A lone tyrosine, at the start of a short strand, marks this site on a MarR family regulator from Chromatiaceae. A loop joins the strand to a helix rich in alanine and leucine. The binder is a 125-residue nanobody, and the target sequence may represent a single domain. Every structure and binding effect described here is a computational prediction, not a measurement.

Target: MKAIIEIAHAGRVFDAALADLAAGGNADYVLSFESAHTLFSDITPVRLDLLNALARLGPCRVEALAQAIRRSESSVQSDSRRLVELGLIERGDDGRLQVPFETLEIHMTLASAA

Starting nanobody: QVQLQESGGGLVQAGGSLRLSCAASGHTSSIGIMGWFRQAPGKEREFVGAIIWIDGSTSYADSVKDRFTISRDNAKNTVYLEMNNLKPEDTAVYYCAARLGRVVGGVLIWRGVYWGQGTQVTVSS

Folding the sequences together gives this model.
């Protein structure tokens, strides 16, 4: 099971979603950003490090996660809240955070030569 | 959590017309795209066409572009496939599909694909 983060060409976000539909593929979780700027403004290196650390630790609360990555609890809570909104982290009924994916892929198609 | 039910299939003479319907039920507010696929005996499933739910724009496979029309009824959460000038090669099981999507803070999130059970269309020569 994997999550896919992609940059869809301007005006082609629905074309990518149509292609995924046409493939009849697995229930992969896909986040589409309009640009690299919006992608990396939201999916920062710090947030990716948090995600990977949580995946390594397994289900844990914000306090344990913050201690493991040597960050303040308030900053980790802010980052984890956004990642939960995006569906990249799940919050259980007991308040523990976990990563529901085994792999995360970031896809960027480079522009073709003119 | 979305269920799709196709209807309207049957036997028709070449050159004839049929209208298929696909009604969605369940958590339909997350539907971003609905489309039609078909699978003829011994062949792979192929894309027929789709409609983007938010703006109604459509896309079709080249083989059906001038003969098939997709429309929708938002109030009934239903998509239609109007098939005209049918040919024997259009014989297949036609499947409705829905792709769920939502926007979260400017990010488009797509989750899974839901499929209907299919409806048979047979075009006799």
């Amino acid at each position: 099971m994997k999550a896919i983060i992609e940059i869809a060409h301007a005006g082609r976000v629905f074309d990518a979603a149509l292609a995924d539909l046409a493939a009849g593929g697995n229930a992969d979780y896909v986040l589409s950003f309009e640009s690299a700027h919006t992608l990396f403004s939201d999916i920062t290196p710090v947030r990716l490090d948090l995600l990977n650390a949580l995946a390594r630790l397994g289900p844990c609360r914000v306090e344990a996660l913050a201690q493991a990555i040597r960050r303040s609890e308030s900053s980790v809570q802010s980052d984890s809240r956004r990642l939960v909104e995006l569906g990249l982290i799940e919050r259980g009924d007991d308040g523990r955070l976990q990563v529901p994916f085994e792999t995360l892929e970031i896809h960027m198609t480079l522009a073709s030569a003119a | 959590q979305v269920q799709l039910q196709e209807s309207g299939g049957g036997l028709v003479q070449a050159g004839g017309s049929l209208r298929l319907s696909c009604a969605a039920s369940g958590h339909t507010s997350s539907i971003g795209i609905m489309g039609w696929f078909r699978q003829a005996p011994g062949k792979e499933r192929e894309f027929v066409g789709a409609i983007i739910w938010i703006d109604g724009s459509t896309s079709y496979a080249d083989s059906v572009k001038d003969r098939f029309t997709i429309s929708r009824d938002n109030a009934k959460n239903t998509v239609y496939l109007e098939m005209n000038n049918l040919k024997p090669e259009d014989t297949a099981v036609y499947y409705c599909a829905a792709r769920l999507g939502r926007v979260v803070g400017g990010v488009l999130i797509w989750r899974g694909v839901y499929w209907g059970q299919g409806t048979q269309v047979t075009v006799s020569s």

Numbering is sequential along each chain, with no antibody scheme. At the start, the binder's CDR3 loop pairs backbone to backbone with the target strand at Val30 and Ser32, while CDR1, CDR2 and framework residues meet the helix from Phe14 to Ala22. All mutations are in the binder. Each candidate is built on and compared with the working design, the best so far.

## Candidate 1

The Leu108→Trp + Trp110→Phe variant, modelled in complex with the target, is seemingly no different as a binder. Both CDR3 positions keep their backbone hydrogen bonds to the target strand, and both new rings reach target Phe14. Binder Arg99 loses its packing against target Asp20, so gains and losses may cancel. The starting nanobody remains the working design.

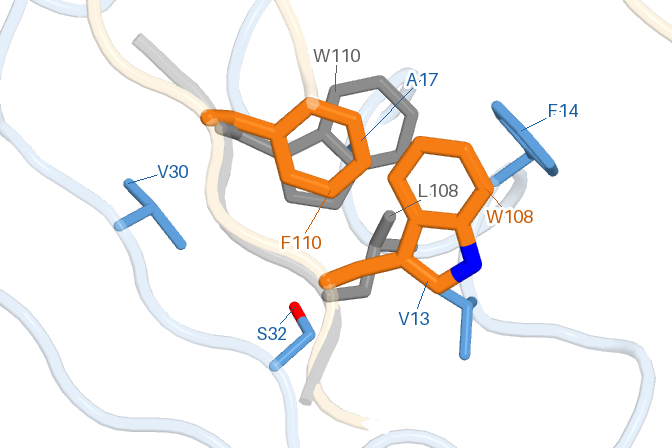
Leu108→Trp + Trp110→Phe near target Val13, Phe14, Ala17, Val30 and Ser32, with old side chains gray, new ones orange and target residues blue. These views use one predicted model apiece and draw its polar contacts as dashes; the discussion ignores those that don't recur across predictions.

## Candidate 2

Ile54→Met + Arg111→Trp yields a binder predicted to grip the target far more firmly. CDR2 position 54 has no lasting contact with either side chain, and CDR3 position 111 lies against target Tyr29 before and after. A broad indole may cover that tyrosine better than a flexible, charged arginine, but the unchanged contacts do not establish the cause. Both mutations enter the working design.

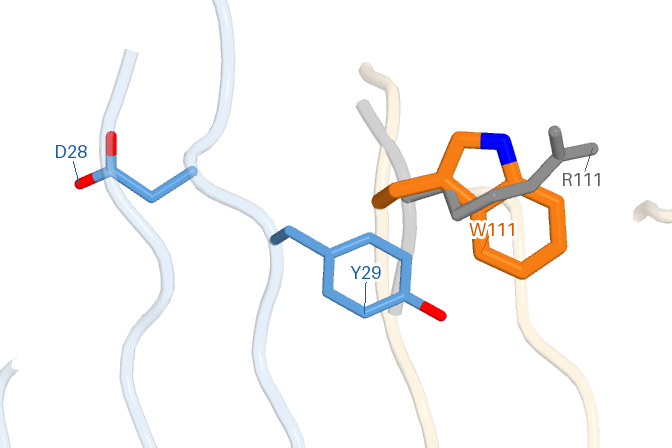
Arg111→Trp beside target Asp28 and Tyr29.

## Candidate 3

With Arg99→His + Ile109→Asn in place, predicted binding falls sharply, and no reliable complex emerges. In the working design, Arg99 forms a salt bridge with target Asp20, and Ile109 rests among target Tyr29, Leu31 and Leu86. Histidine is shorter and mostly neutral, while asparagine brings a polar amide to a hydrophobic patch. Either could be responsible, and neither is kept.

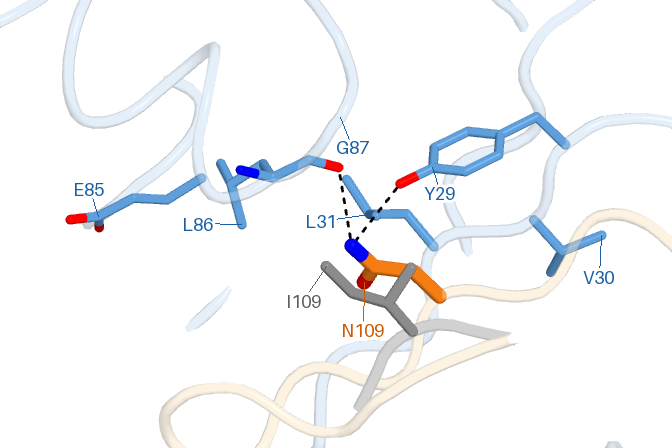
Ile109→Asn with target Tyr29, Leu31 and Leu86.

## Candidate 4

The Leu108→Pro + Trp111→Leu variant is seemingly a much weaker binder, and the model cannot place it with confidence. Leu108 contacts target Val13 and hydrogen-bonds through its backbone to Ser32. Proline lacks an amide hydrogen and suits strand pairing poorly, while leucine at 111 would offer target Tyr29 less surface than tryptophan. The working design is unchanged.

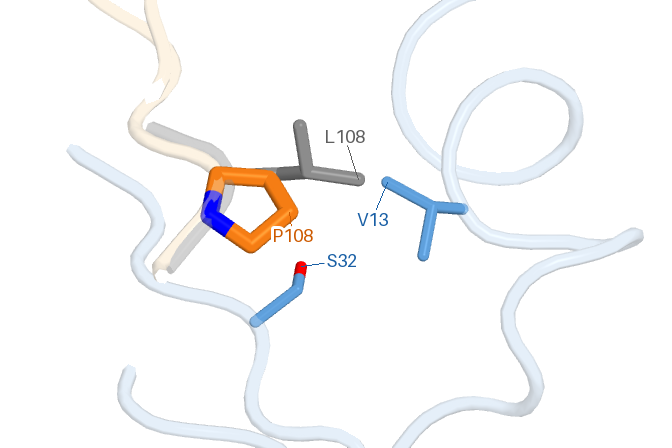
Leu108→Pro near target Val13 and Ser32.

## Candidate 5

Arg99→Lys + Val113→Leu yields a binder expected to hold the target more firmly. Lys99 preserves the salt bridge to target Asp20, touches Leu21, and trades hydrogen bonds with the backbone of Ala17 and Asp28 for one with Asn26. Position 113 shifts from target Leu21 to Gly25 and Asn26. Together the two CDR3 residues appear to fit the target's loop better, and both are carried forward.

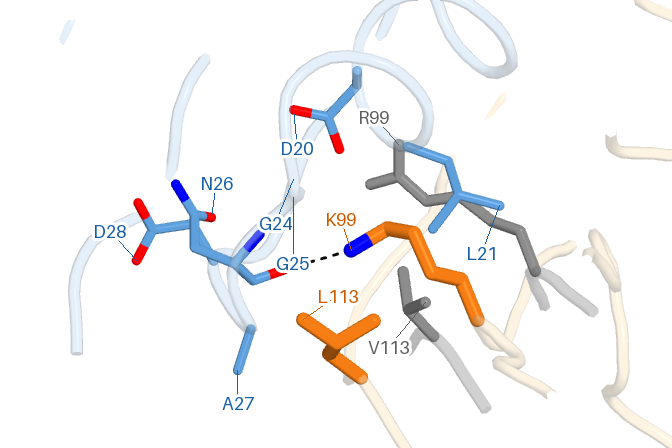
Arg99→Lys + Val113→Leu with target Asp20, Leu21 and the loop from Gly24 to Asp28.

## Candidate 6

With Gly35→Ala + Ile51→Tyr in place, computed binding falls. CDR1 position 35 only grazes target Leu21 in either form, and CDR2 position 51 loses its faint contact with target Leu18. Binder Ile33 and Ser59 also part from target Ala17 and Leu18, respectively, suggesting that the added bulk disturbs the surface facing the helix. The pair is dropped.

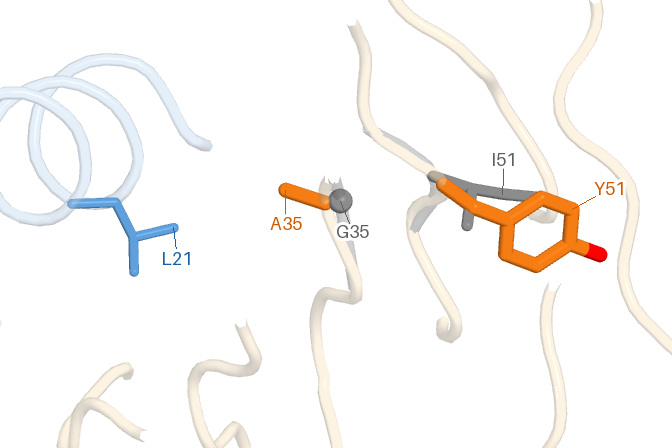
Gly35→Ala + Ile51→Tyr near target Leu21, with the previous binder superposed on the new pose.

## Candidate 7

The Leu108→Trp + Trp110→Phe variant, modelled on the current working design, is seemingly a weaker binder. Trp108 merely repeats leucine's contacts. Trp110 by now touches target Glu6, Ala16, Ala17, Asp20, Val30 and Ser32 and hydrogen-bonds to Asp20, whereas phenylalanine keeps the strand pairing but packs only against Phe14 and Ala17. The pair, neutral in candidate 1, probably has more to lose in this setting and is set aside.

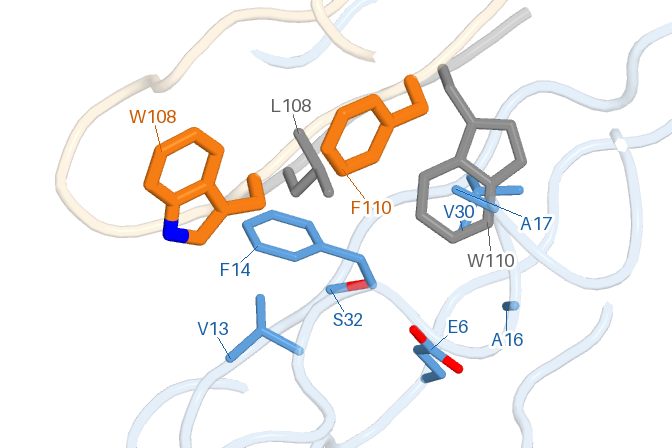
Leu108→Trp + Trp110→Phe with target Glu6, Val13, Phe14, Ala17 and Val30.

## Candidate 8

Leu108→Trp + Leu113→Thr gives a binder predicted to grip less firmly. The larger ring at 108 again finds no partner beyond target Val13 and Phe14. Thr113 reaches target Gly25 but not Asn26, and binder Lys99 loses its hydrogen bond to Asn26 as well. Poorer coverage of the loop is a plausible cause, and both leucines stay.

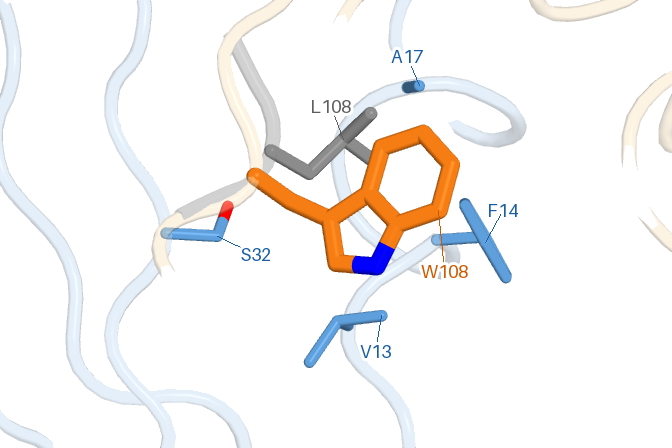
Leu108→Trp beside target Val13, Phe14, Ala17 and Ser32.

## Candidate 9

With Ser30→Asp + Trp110→Phe in place, modelled binding declines. CDR1 position 30 stays clear of the target. Phe110, smaller than tryptophan and without its ring NH, again gives up the hydrogen bond to target Asp20 and much of the surrounding packing. The resemblance to candidate 7 points toward position 110, although the added charge is not tested alone. Neither mutation is retained.

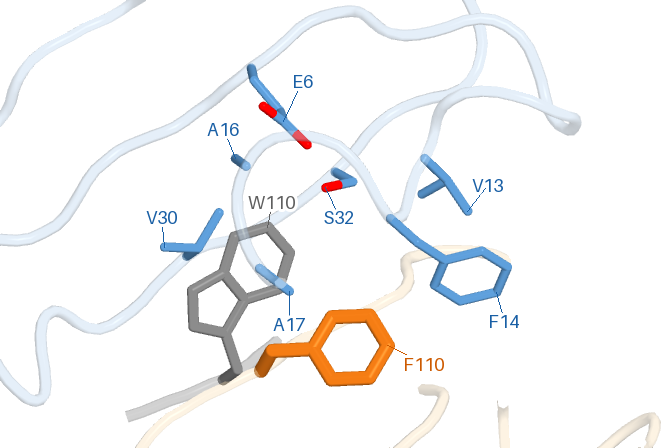
Trp110→Phe among target Glu6, Phe14, Ala16, Ala17, Val30 and Ser32.

## Candidate 10

The Ser57→Asn + Arg102→Glu variant is a far weaker binder in the model. CDR2 position 57 loses only a glancing contact with target Leu18. In CDR3, Arg102 donates hydrogen bonds to target Tyr29 and the backbone of Glu85, and both vanish with glutamate. A negative charge near Glu85 may also be repelled. The working design stands.

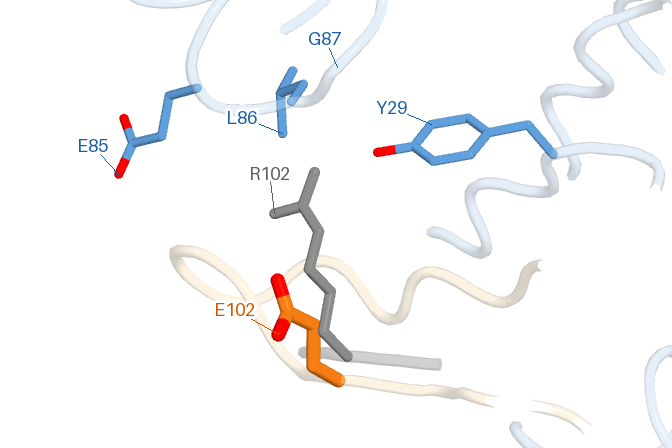
Arg102→Glu near target Tyr29, Glu85, Leu86 and Gly87.

## Candidate 11

Leu108→Pro + Trp111→Gly yields a binder computed to hold the target much less firmly. Pro108 still touches target Val13 but loses Phe14 and the backbone bond to Ser32. Gly111 has no side chain to lay against target Tyr29. As in candidate 4, strand pairing and aromatic packing are altered together, so their costs cannot be separated. Both mutations are discarded.

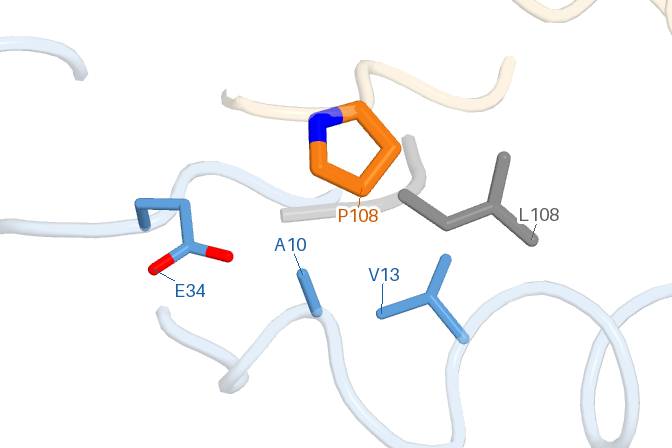
Leu108→Pro near target Ala10, Val13 and Glu34, with the previous binder superposed on the new pose.

## Candidate 12

With Ala50→Leu + Trp111→Glu in place, predicted binding drops steeply, leaving no trustworthy model of the complex. Ala50 in CDR2 sits at the edge of target Leu18 and Leu21, where leucine may be too long. Glutamate would replace the ring against target Tyr29 with a negative charge close to Asp28. Neither change is adopted.

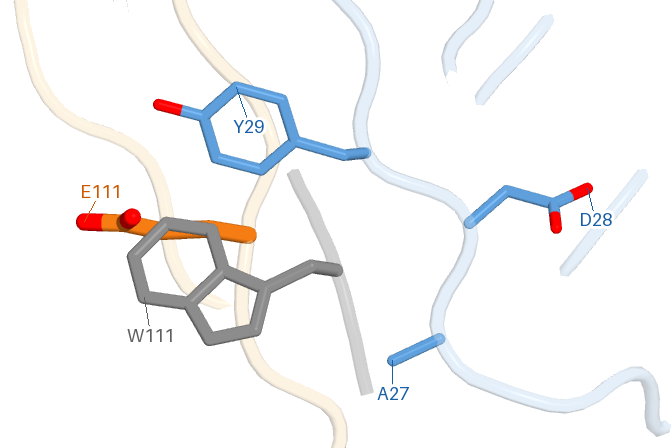
Trp111→Glu beside target Ala27, Asp28 and Tyr29.

## Candidate 13

The Ile52→Val + Val107→Gln variant is seemingly a much weaker binder, with no dependable modelled position on the target. Ile52 in CDR2 spans target Phe14 and Leu18, and Val107 in CDR3 nestles against target Leu31, Phe33 and Leu86. Shortening the first and making the second polar could compromise both hydrophobic patches. The working design keeps its residues.

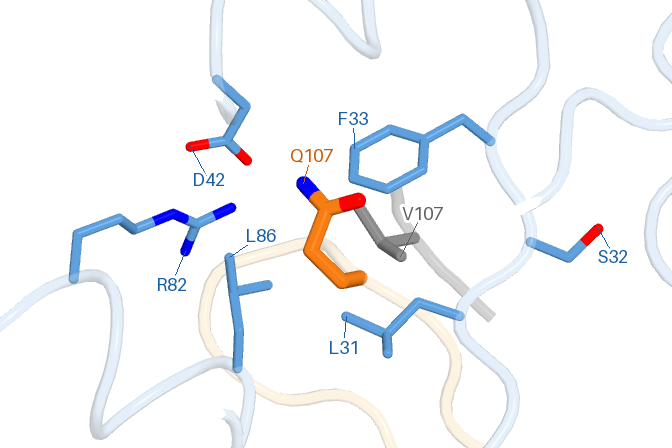
Val107→Gln near target Leu31, Phe33 and Leu86, with the variant superposed on the earlier design's pose.

## Candidate 14

Ala50→Pro + Gly105→Val yields a binder predicted to grip the target far more firmly. Pro50 makes full contact with target Leu18, and binder Ile33 extends its reach to target Phe14, Leu18 and Leu21. Val105, like glycine, only brushes target Arg82. Closer packing on the helix may outweigh the hydrogen bonds lost by binder Lys99 and Trp110, though valine could also help by stiffening CDR3. Both join the working design.

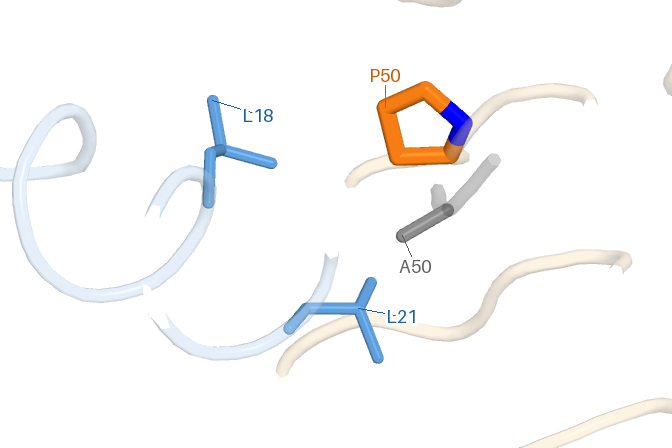
Ala50→Pro beside target Leu18 and Leu21.

## Candidate 15

With Lys99→Thr + Leu108→Ile in place, expected binding falls sharply. The short, neutral Thr99 loses the salt bridge to target Asp20, the packing against Leu21 and a hydrogen bond to the Gly25 backbone. Ile108 stays paired with target Ser32 but exchanges Phe14 for Ala10. The missing charge is a likely contributor, although it is not isolated. The pair is not kept.

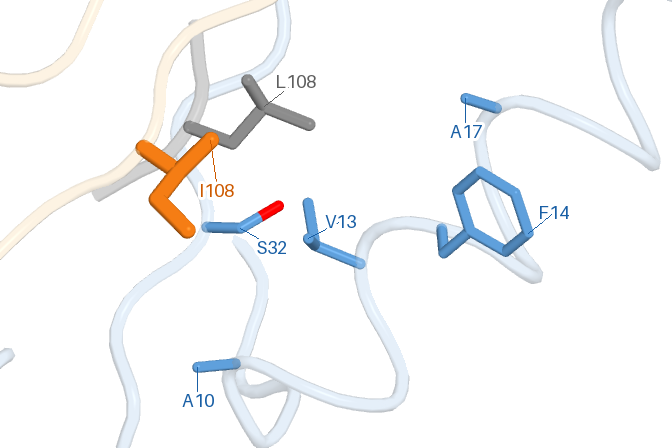
Leu108→Ile with target Ala10, Val13, Phe14 and Ser32.

## Candidate 16

The Ile33→Leu + Leu108→Ile variant, modelled with the target, is seemingly a far weaker binder. Leu33 in CDR1 loses target Phe14, while Ile108 keeps leucine's partners. As in candidate 15, binder Gly106 loses its backbone bond to target Glu34, hinting that branching near the backbone at 108 disturbs the strand pairing. These modest changes only partly explain so large an effect. The working design is unchanged.

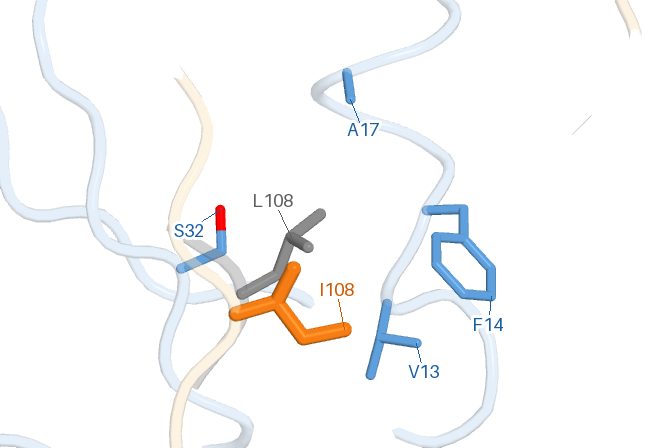
Leu108→Ile with target Val13, Phe14, Ala17 and Ser32.

## Candidate 17

Lys99→Arg + Val107→His gives a binder predicted to grip far less firmly, and its placement is uncertain. Arginine at 99 forms the salt bridge to target Asp20 in earlier designs, so suspicion falls more on His107. Like glutamine in candidate 13, it puts a larger, polar group where valine meets target Leu31 and Phe33. Neither mutation goes forward.

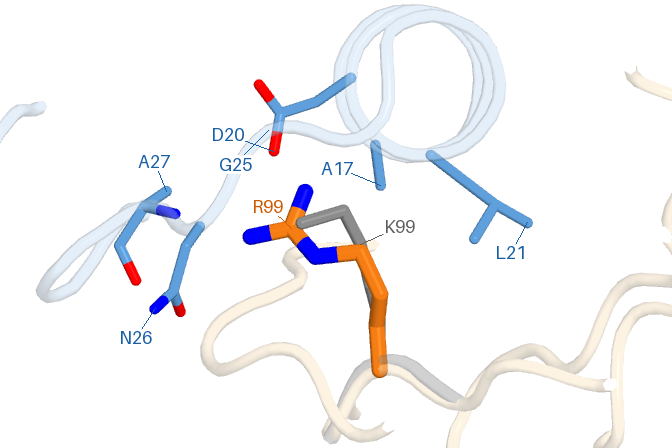
Lys99→Arg near target Asp20, Leu21 and Gly25, with the variant superposed on the earlier design's pose.

## Candidate 18

With Gly106→Asn + Leu113→Tyr in place, computed binding falls a long way. Asn106 loses glycine's backbone bond to target Glu34. Tyr113 hydrogen-bonds to the backbone of target Asp20 and Leu21 but gives up Gly24 and the backbone bond to Asn26. Binder Lys99 loses target Leu21 and Gly25, perhaps crowded out by the ring. The pair is dropped.

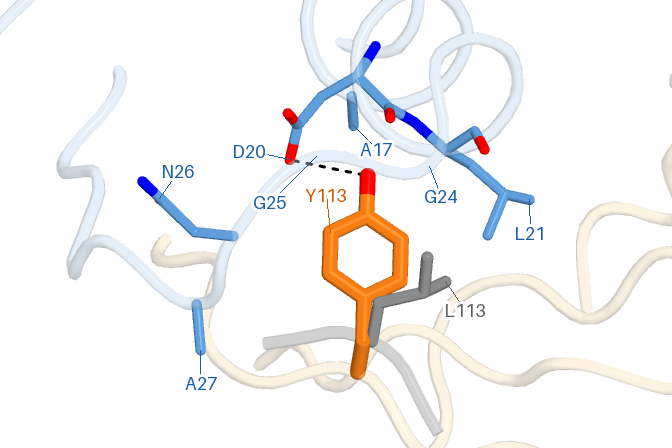
Leu113→Tyr with target Asp20, Leu21, Gly24, Gly25 and Asn26.

## Candidate 19

The Ile52→Trp + Trp110→Tyr variant is seemingly a much weaker binder in the model. Trp52 keeps target Phe14 but loses Leu18, and binder Ile33 parts from target Phe14 and Ala17, suggesting crowding at the helix. Tyr110 gains a hydrogen bond to target Glu6 but loses Ala16, Ala27 and a hydrogen bond to Ser32. Neither mutation is retained.

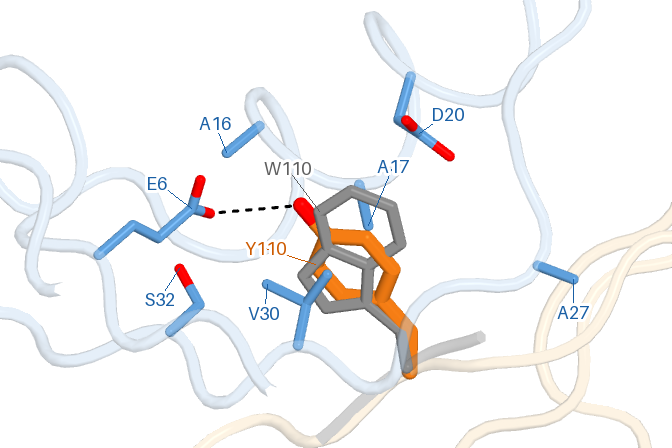
Trp110→Tyr among target Glu6, Ala16, Ala17, Asp20, Val30 and Ser32.

## What the predictions favor

The best design is candidate 14, which carries Ala50→Pro + Ile54→Met + Arg99→Lys + Gly105→Val + Arg111→Trp + Val113→Leu. Its interface is modelled with confidence, and it is predicted to bind far better than the starting nanobody.

Final nanobody: QVQLQESGGGLVQAGGSLRLSCAASGHTSSIGIMGWFRQAPGKEREFVGPIIWMDGSTSYADSVKDRFTISRDNAKNTVYLEMNNLKPEDTAVYYCAAKLGRVVVGVLIWWGLYWGQGTQVTVSS

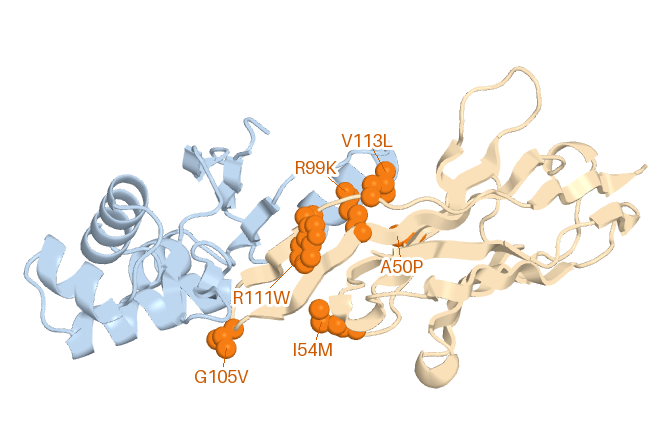
The final complex, with the target pale blue, the binder pale orange and side chains that differ from the start as orange spheres.

The predictions favor a CDR3 that runs along the target strand, with binder Gly106, Leu108, Trp110 and Gly112 bonded backbone to backbone with target Glu34, Ser32, Val30 and Ala27. On one face, binder Val107 and Ile109 supply compact hydrophobic side chains for target Leu31, Phe33 and Leu86, and Trp111 lays a large ring against Tyr29. On the other, binder Leu108 meets target Val13 and Phe14, while Trp110 fills the space between strand and helix.

The helix, at target Phe14, Leu18 and Leu21, favors closely fitted nonpolar groups: binder Ile33, Pro50, Ile52 and Met54, supported by framework Phe37 and Phe47. Long, positive side chains suit the edges, with binder Lys99 at target Asp20 and Arg102 at Tyr29 and the Glu85 backbone. Binder Leu113 covers the target loop from Gly24 to Asn26.

Because mutations come in pairs, individual penalties remain inferences. The predictions argue against proline or isoleucine at binder position 108, polar groups at 107 and 109, smaller rings at 110, loss of the ring at 111, loss of positive charge at 99 or 102, and bulky additions at 50 to 52, 106 or 113.